# Substitutions in a minibinder against YbeY

The target was the bacterial endoribonuclease YbeY: MSTKKPIVNFILHHKIWTKRVPSLREEISSALEKTAEILDRDFSETEVSVVLADDTEVQDLNKTFRNRDKPTNVLSFPSEQKDELGDIILAYETVTREAEENGVSPLDHTLHLIIHGFLHLLGYDHEHENEAKEMENMEIRILKDLHINNPYEDK

The starting design was a 67-residue minibinder: MLSRYERRMLEIFEEFLRRLGEEAAQELYDEILEFMKKSEVEGNPSRAMRYFLKVFKARMQKELDAQ

This is the structural model for those sequences.
Amino acid sequence: MSTKKPIVNFILHHKIWTKRVPSLREEISSALEKTAEILDRDFSETEVSVVLADDTEVQDLNKTFRNRDKPTNVLSFPSEQKDELGDIILAYETVTREAEENGVSPLDHTLHLIIHGFLHLLGYDHEHENEAKEMENMEIRILKDLHINNPYEDK
Amino acid sequence: MLSRYERRMLEIFEEFLRRLGEEAAQELYDEILEFMKKSEVEGNPSRAMRYFLKVFKARMQKELDAQ
């Protein structure tokens, strides 16, 4: 009860996630703890749900909520309840394909997308260039403390 | 006592039943049962239900808007 990290609820819909990375849930929780530390915010009474899903589920959600019938790597759905930030939903096949294409580990890519989704739930926005840079800079700062290379560099 | 979210879900579900009939309602009920069987949860199990209800509400609303 002494950490500032959010309470993370994991909903495992695609078992390959934890078969490939047995420590995945712990790694996600640690990344969000680092995020809370860098933001200097106390999320200890706040919940977030992480749905470990497949492309089919995420594509259906993208169609339903965004009117975009195409795959995407992560979706974030804010909550209407004050003690819950919302849901972060990951598409296994898209995430692993992107990691391979970019030459990064699937775990590192997953942690980046979790941080990205979490910042979205907090109200960070990338619709405009200035806001996108601010959000990216925060992501880079958090990832550096996790020893994950800057994903926004061409190298 | 039902939460505000749960009351809204019931309202949408009742409207779905009225508009789409028993056969469509049975199919949706089967989807709910399948979702509950599929989910493996670490943490608060009620959050899996809230996630499903959020998705279900959106699907129901989209279906109603299309008619």

The site spanned a sheet and its neighbouring helices and loops. A short binder strand paired with target F10 and L12, while the binder's third helix lay across target I11, V51 and I89 and reached F65. Target R25, E47, E84 and D87 offered charged partners.

Nothing was measured in a lab: all structures and effects were computed. Each variant was built on the running best and compared with it, and only improvements were carried forward.

## 1. S39P

The S39P variant showed greatly reduced predicted binding. Binder S39, in the loop before the strand, had hydrogen-bonded to target H13. Proline lacks the hydroxyl and constrains the backbone, which may have disturbed the strand. No reliable complex emerged.

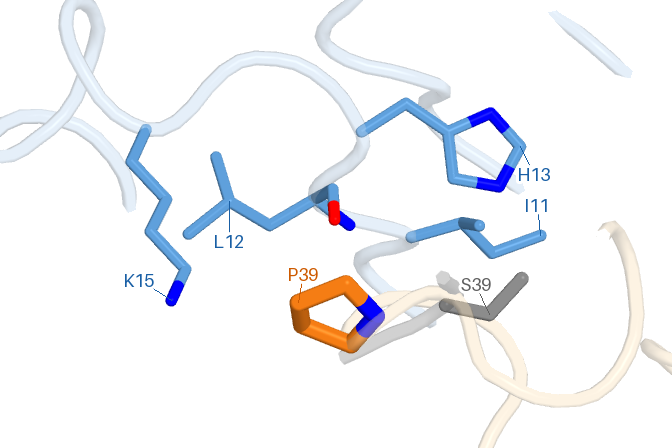
S39P overlaid on the earlier pose near target L12 and H13, with the old side chain gray, the new one orange and target residues blue. Throughout, dashed lines are the polar contacts of just the one model drawn; a bond that most other predictions lack is treated as absent in the text.

## 2. F35M

Modeling suggested that, upon F35M, the binder gained much affinity, making this the running best. Both side chains rested against target H13 from the second helix. Elsewhere, binder R50 gained salt bridges to target E84 and D87, and binder K54 lost its bridge to D87. Flexible methionine may have let the interface resettle.

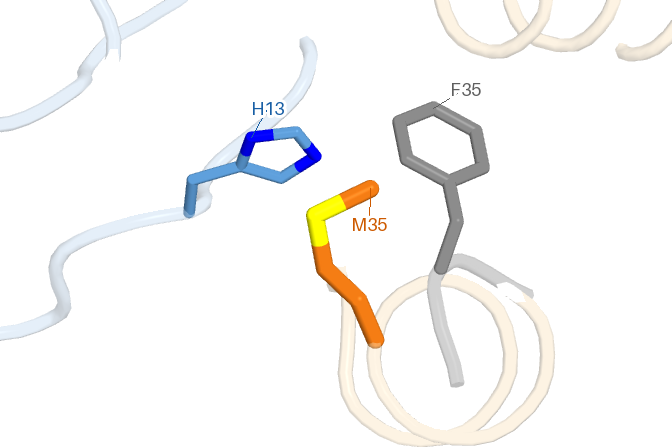
F35M beside target H13.

## 3. S39T

Introducing S39T kept the predicted affinity about level. Threonine leaned on target H13 where serine had hydrogen-bonded to it, suggesting that this bond was dispensable.

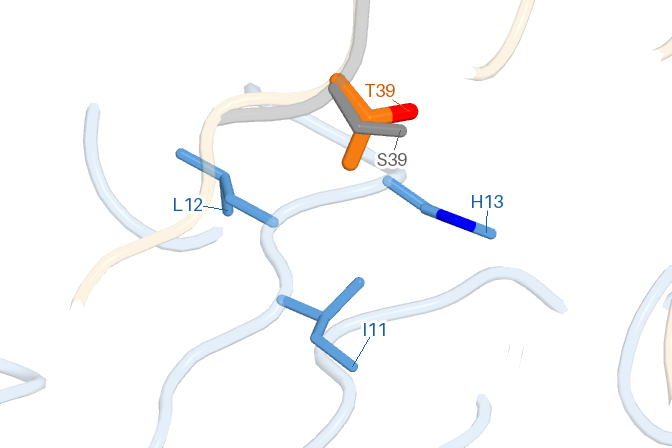
S39T near target I11, L12 and H13.

## 4. A58V

In this binder, A58V reduced predicted binding. Like alanine, valine touched target D60, L61 and T64 from the third helix. Binder K54 regained its bridge to target D87, but M35 lost touch with target H13. The branched side chain may have nudged the binder out of position.

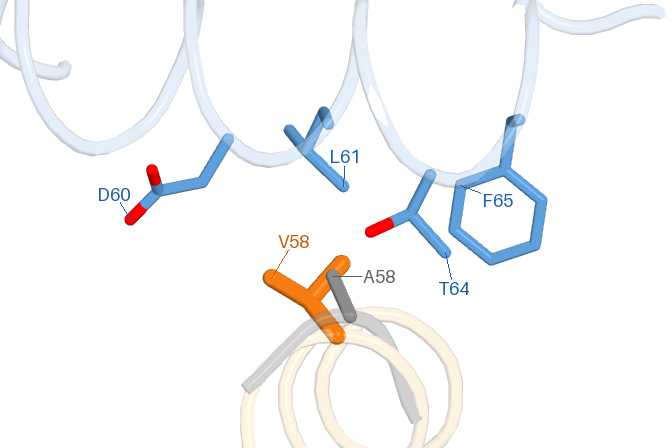
A58V facing target D60, L61 and T64.

## 5. F52L

With F52L, the binder was expected to bind about equally well. The third-helix phenylalanine had lain against target I11 and H13, whereas leucine only grazed H13. Binder K57 also left target F65. The ring's contacts apparently contributed little.

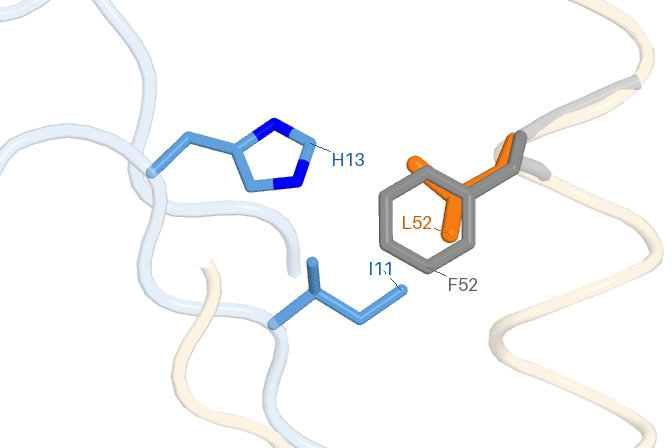
F52L near target I11 and H13.

## 6. E40R

The E40R variant showed reduced predicted binding. This strand position kept its backbone hydrogen bond and packing with target L12 but lost its salt bridge to target R25. Replacing an attraction with two neighbouring positive charges probably explained the cost.

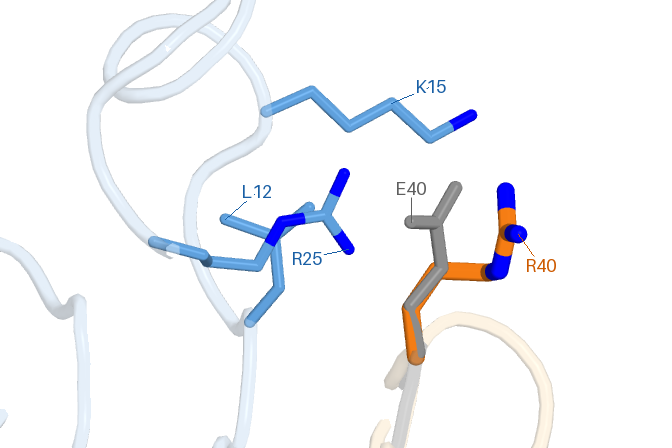
E40R near target L12, K15 and R25.

## 7. K54F

Modeling suggested that, upon K54F, the binder lost much of its affinity, and its placement became uncertain. The third-helix lysine had laid its long, flexible chain against target F65 and F77. A rigid ring may not have fitted there, despite the aromatic neighbours.

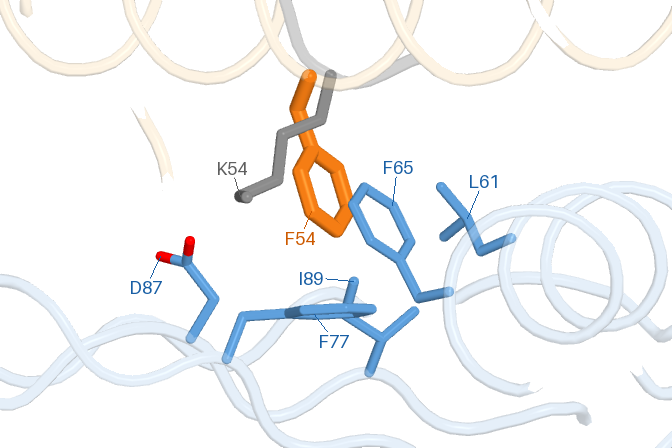
K54F near target F65, F77 and D87.

## 8. R50K

Introducing R50K sharply lowered predicted affinity and left no dependable pose. From the third helix, arginine had bridged both target E84 and D87. Lysine kept the charge, so arginine's reach and broad, forked tip were probably what mattered.

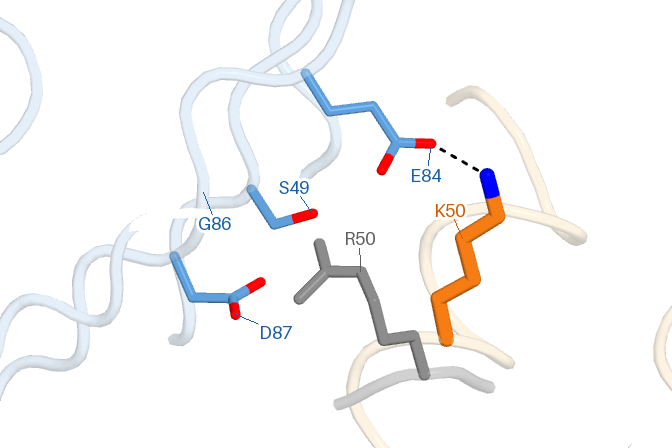
R50K near target E84 and D87.

## 9. G43Y

In this binder, G43Y greatly reduced predicted binding, with no trustworthy complex. Glycine, just after the strand, had only brushed target N9, so lost contacts explained little. The loop may have needed glycine's backbone freedom or lacked room for a ring.

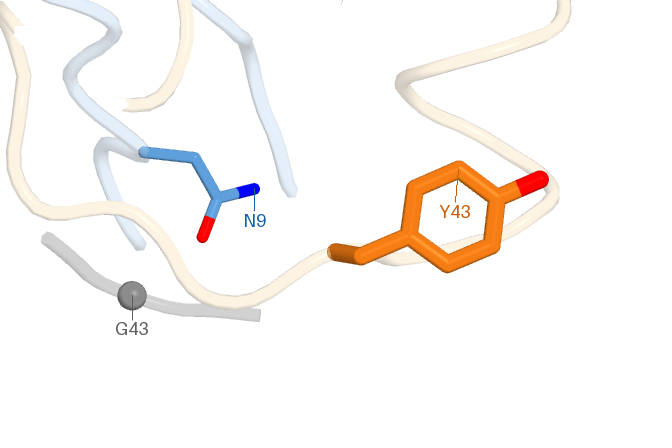
G43Y overlaid on the earlier pose beside target N9.

## 10. R47N

With R47N, the binder was expected to bind worse. This third-helix arginine had packed against target N9 and formed salt bridges to target E47, D83 and E84. Shorter, neutral asparagine kept only a hydrogen bond to E47, probably a poor exchange in so acidic a patch. Binder A58 also lost contact with target D60.

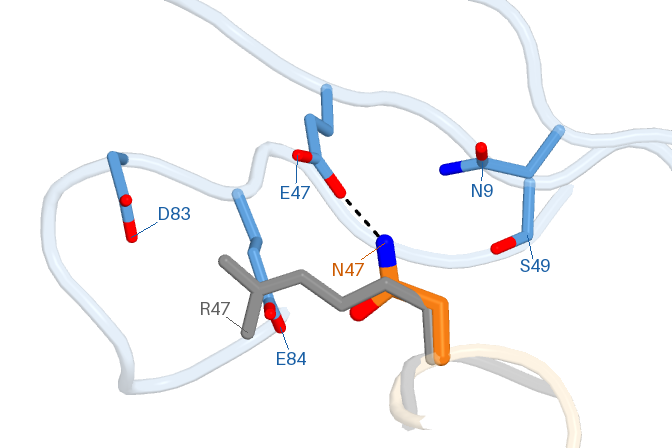
R47N near target N9, E47, D83 and E84.

## 11. A48F

The A48F variant showed far weaker predicted binding and could not be placed with confidence. Alanine had sat against target I11 where the third helix crossed the sheet. That gap was probably too narrow for phenylalanine.

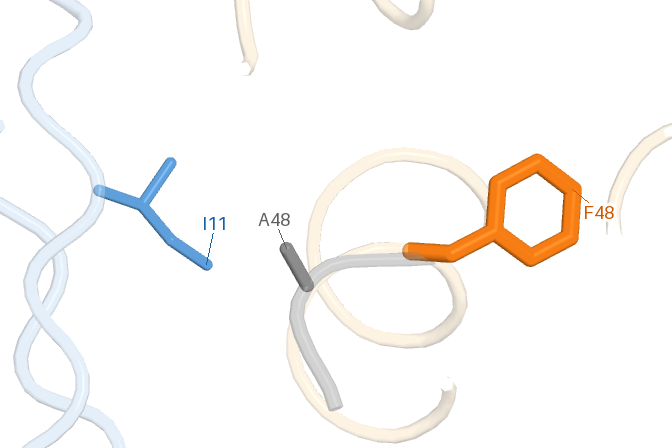
A48F overlaid on the earlier pose beside target I11.

## 12. R50E

Modeling suggested that, upon R50E, the binder lost much of its affinity, again without a reliable pose. Glutamate would bring a negative charge toward target E84 and D87, arginine's former partners. Together with R50K, this pointed to a need for arginine's shape as well as its charge.

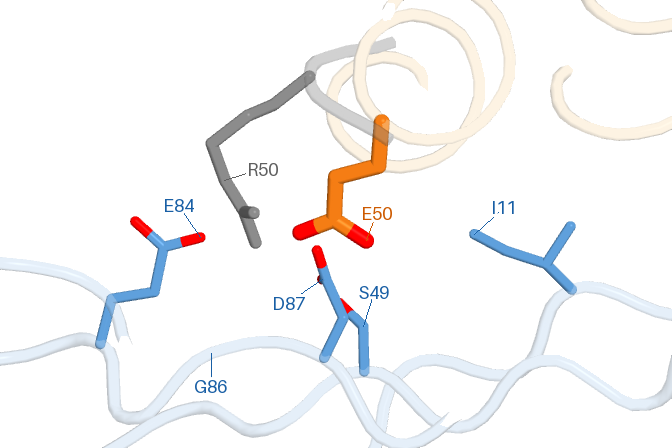
R50E overlaid on the earlier pose near target E84 and D87.

## 13. K54V

Introducing K54V steeply lowered predicted affinity, leaving the binding mode unclear. Short, branched valine probably could not reach target F65 and F77 as lysine had. As with phenylalanine, being hydrophobic was not enough.

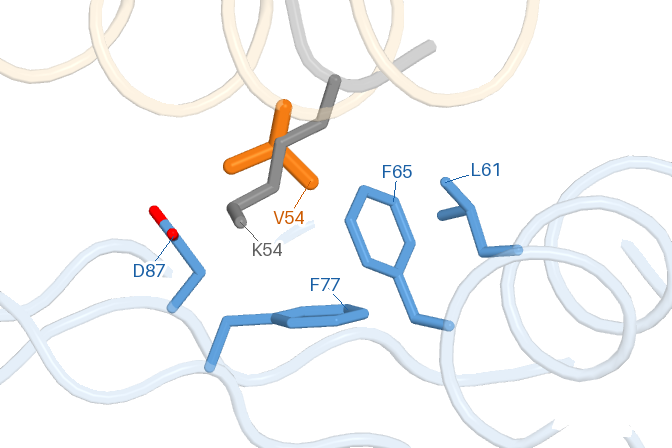
K54V near target L61, F65 and F77.

## 14. A48L

In this binder, A48L strongly reduced predicted binding and yielded no convincing complex. Leucine would normally suit a nonpolar neighbour such as target I11. Its resemblance to A48F in outcome suggested that alanine's small size was the requirement.

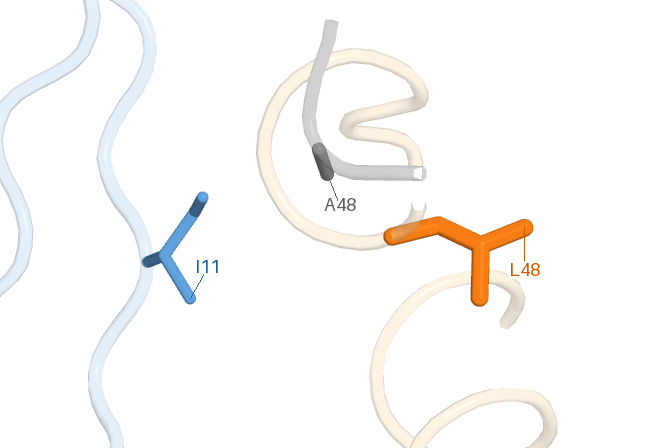
A48L overlaid on the earlier pose beside target I11.

## 15. E40I

With E40I, the binder was expected to bind far worse, and its pose was uncertain. Isoleucine generally suits strands but cannot form glutamate's salt bridge to target R25. Both substitutions here removed that acid, although the contacts did not explain why isoleucine fared worse than arginine.

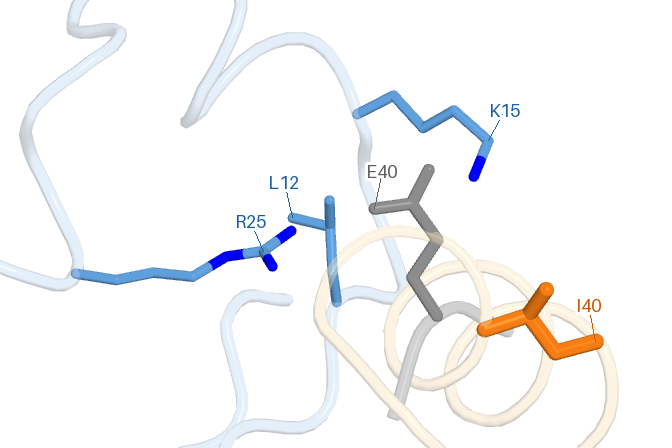
E40I overlaid on the earlier pose near target L12 and R25.

## 16. R47I

The R47I variant showed greatly reduced predicted binding, with no dependable placement. Isoleucine offered neither arginine's salt bridges to target E47, D83 and E84 nor the hydrogen bond asparagine had kept. The three residues thus suggested a preference for polarity, and especially positive charge.

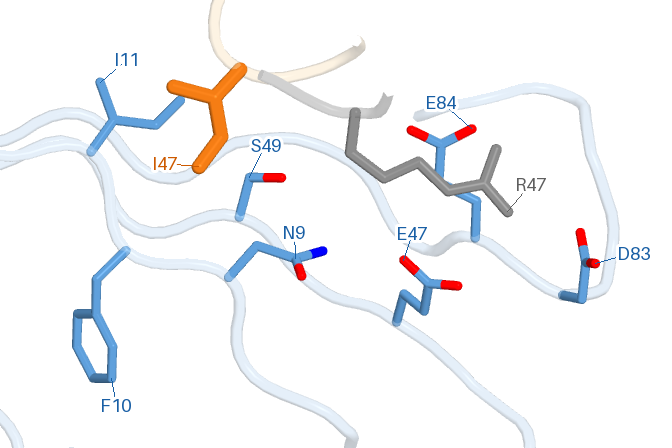
R47I overlaid on the earlier pose near target E47, D83 and E84.

## 17. K57Y

Modeling suggested that, upon K57Y, the binder gained affinity, and the variant became the running best. The third-helix lysine had rested on target F65, whereas tyrosine only skimmed T64 and F65. However, the binder's first helix now engaged: Y5 met target F65 and F77, and R8 hydrogen-bonded to the backbone of target T64. Binder S39 lost its bond to target H13. The benefit was probably indirect, through the first helix.

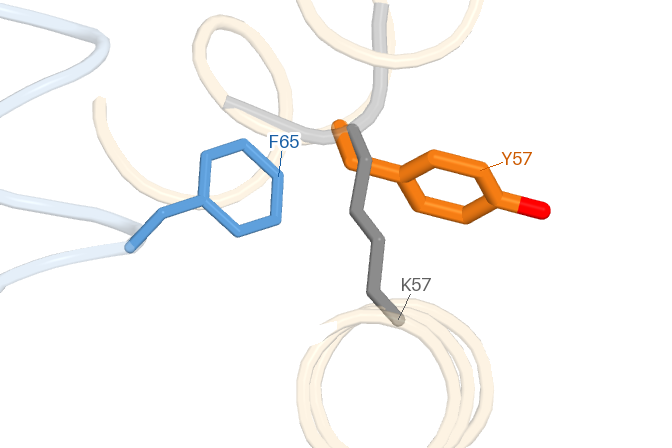
K57Y beside target F65.

## 18. K54M

Introducing K54M raised predicted affinity, and it was carried forward. In the running best, lysine had touched target F65 and F77 and again bridged to D87. Methionine gave up the bridge but kept both aromatic contacts. Unlike phenylalanine or valine, it is long, unbranched and flexible, so it plausibly preserved lysine's fit without placing a charge beside the rings.

Elsewhere, binder Y51 switched its hydrogen bond from target E57 to H13, binder R59 formed a salt bridge with E57, and binder A48 lost contact with target I11.

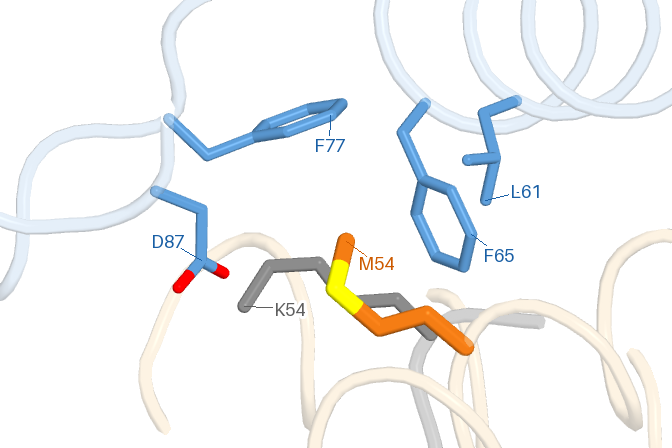
K54M near target F65, F77 and D87.

## What the predictions favor against YbeY

The overall best carried F35M+K57Y+K54M and was predicted to bind far better than the starting design, with a confidently modelled interface: MLSRYERRMLEIFEEFLRRLGEEAAQELYDEILEMMKKSEVEGNPSRAMRYFLMVFYARMQKELDAQ

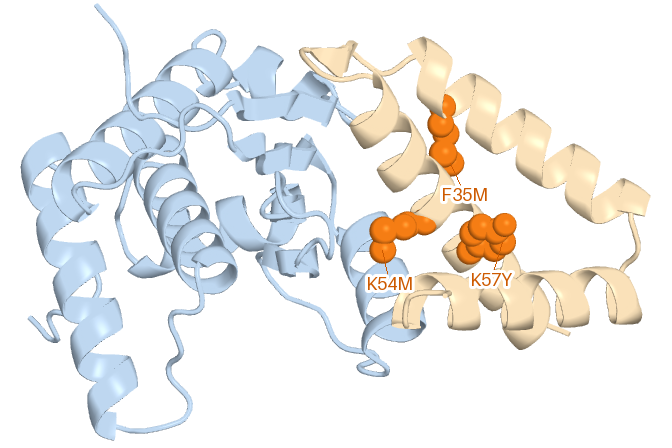
The final complex, with the target pale blue, the binder pale orange and the substituted side chains as orange spheres.

The predictions favored a binder strand paired with target F10 and L12, with glutamate at binder position 40 facing target R25. Binder E42 shared that partner but was never varied. The acidic patch of target E47, E84 and D87 called for arginines at binder positions 47 and 50, and even lysine was a poor substitute at 50.

Target F65 and F77 were best served by a long, flexible, nonpolar side chain at binder position 54, with the first helix packing alongside. Binder Y51, also never varied, covered target I11, V51 and I89. Methionine at binder position 35 and tyrosine at 57 seemed to help indirectly, since neither was among the main final contacts.

Binder position 39 tolerated threonine, and 52 tolerated leucine. The predictions argued against enlarging binder G43, A48 or A58, placing proline at 39, putting a ring or a short branched side chain at 54, or removing the charges at 40, 47 and 50.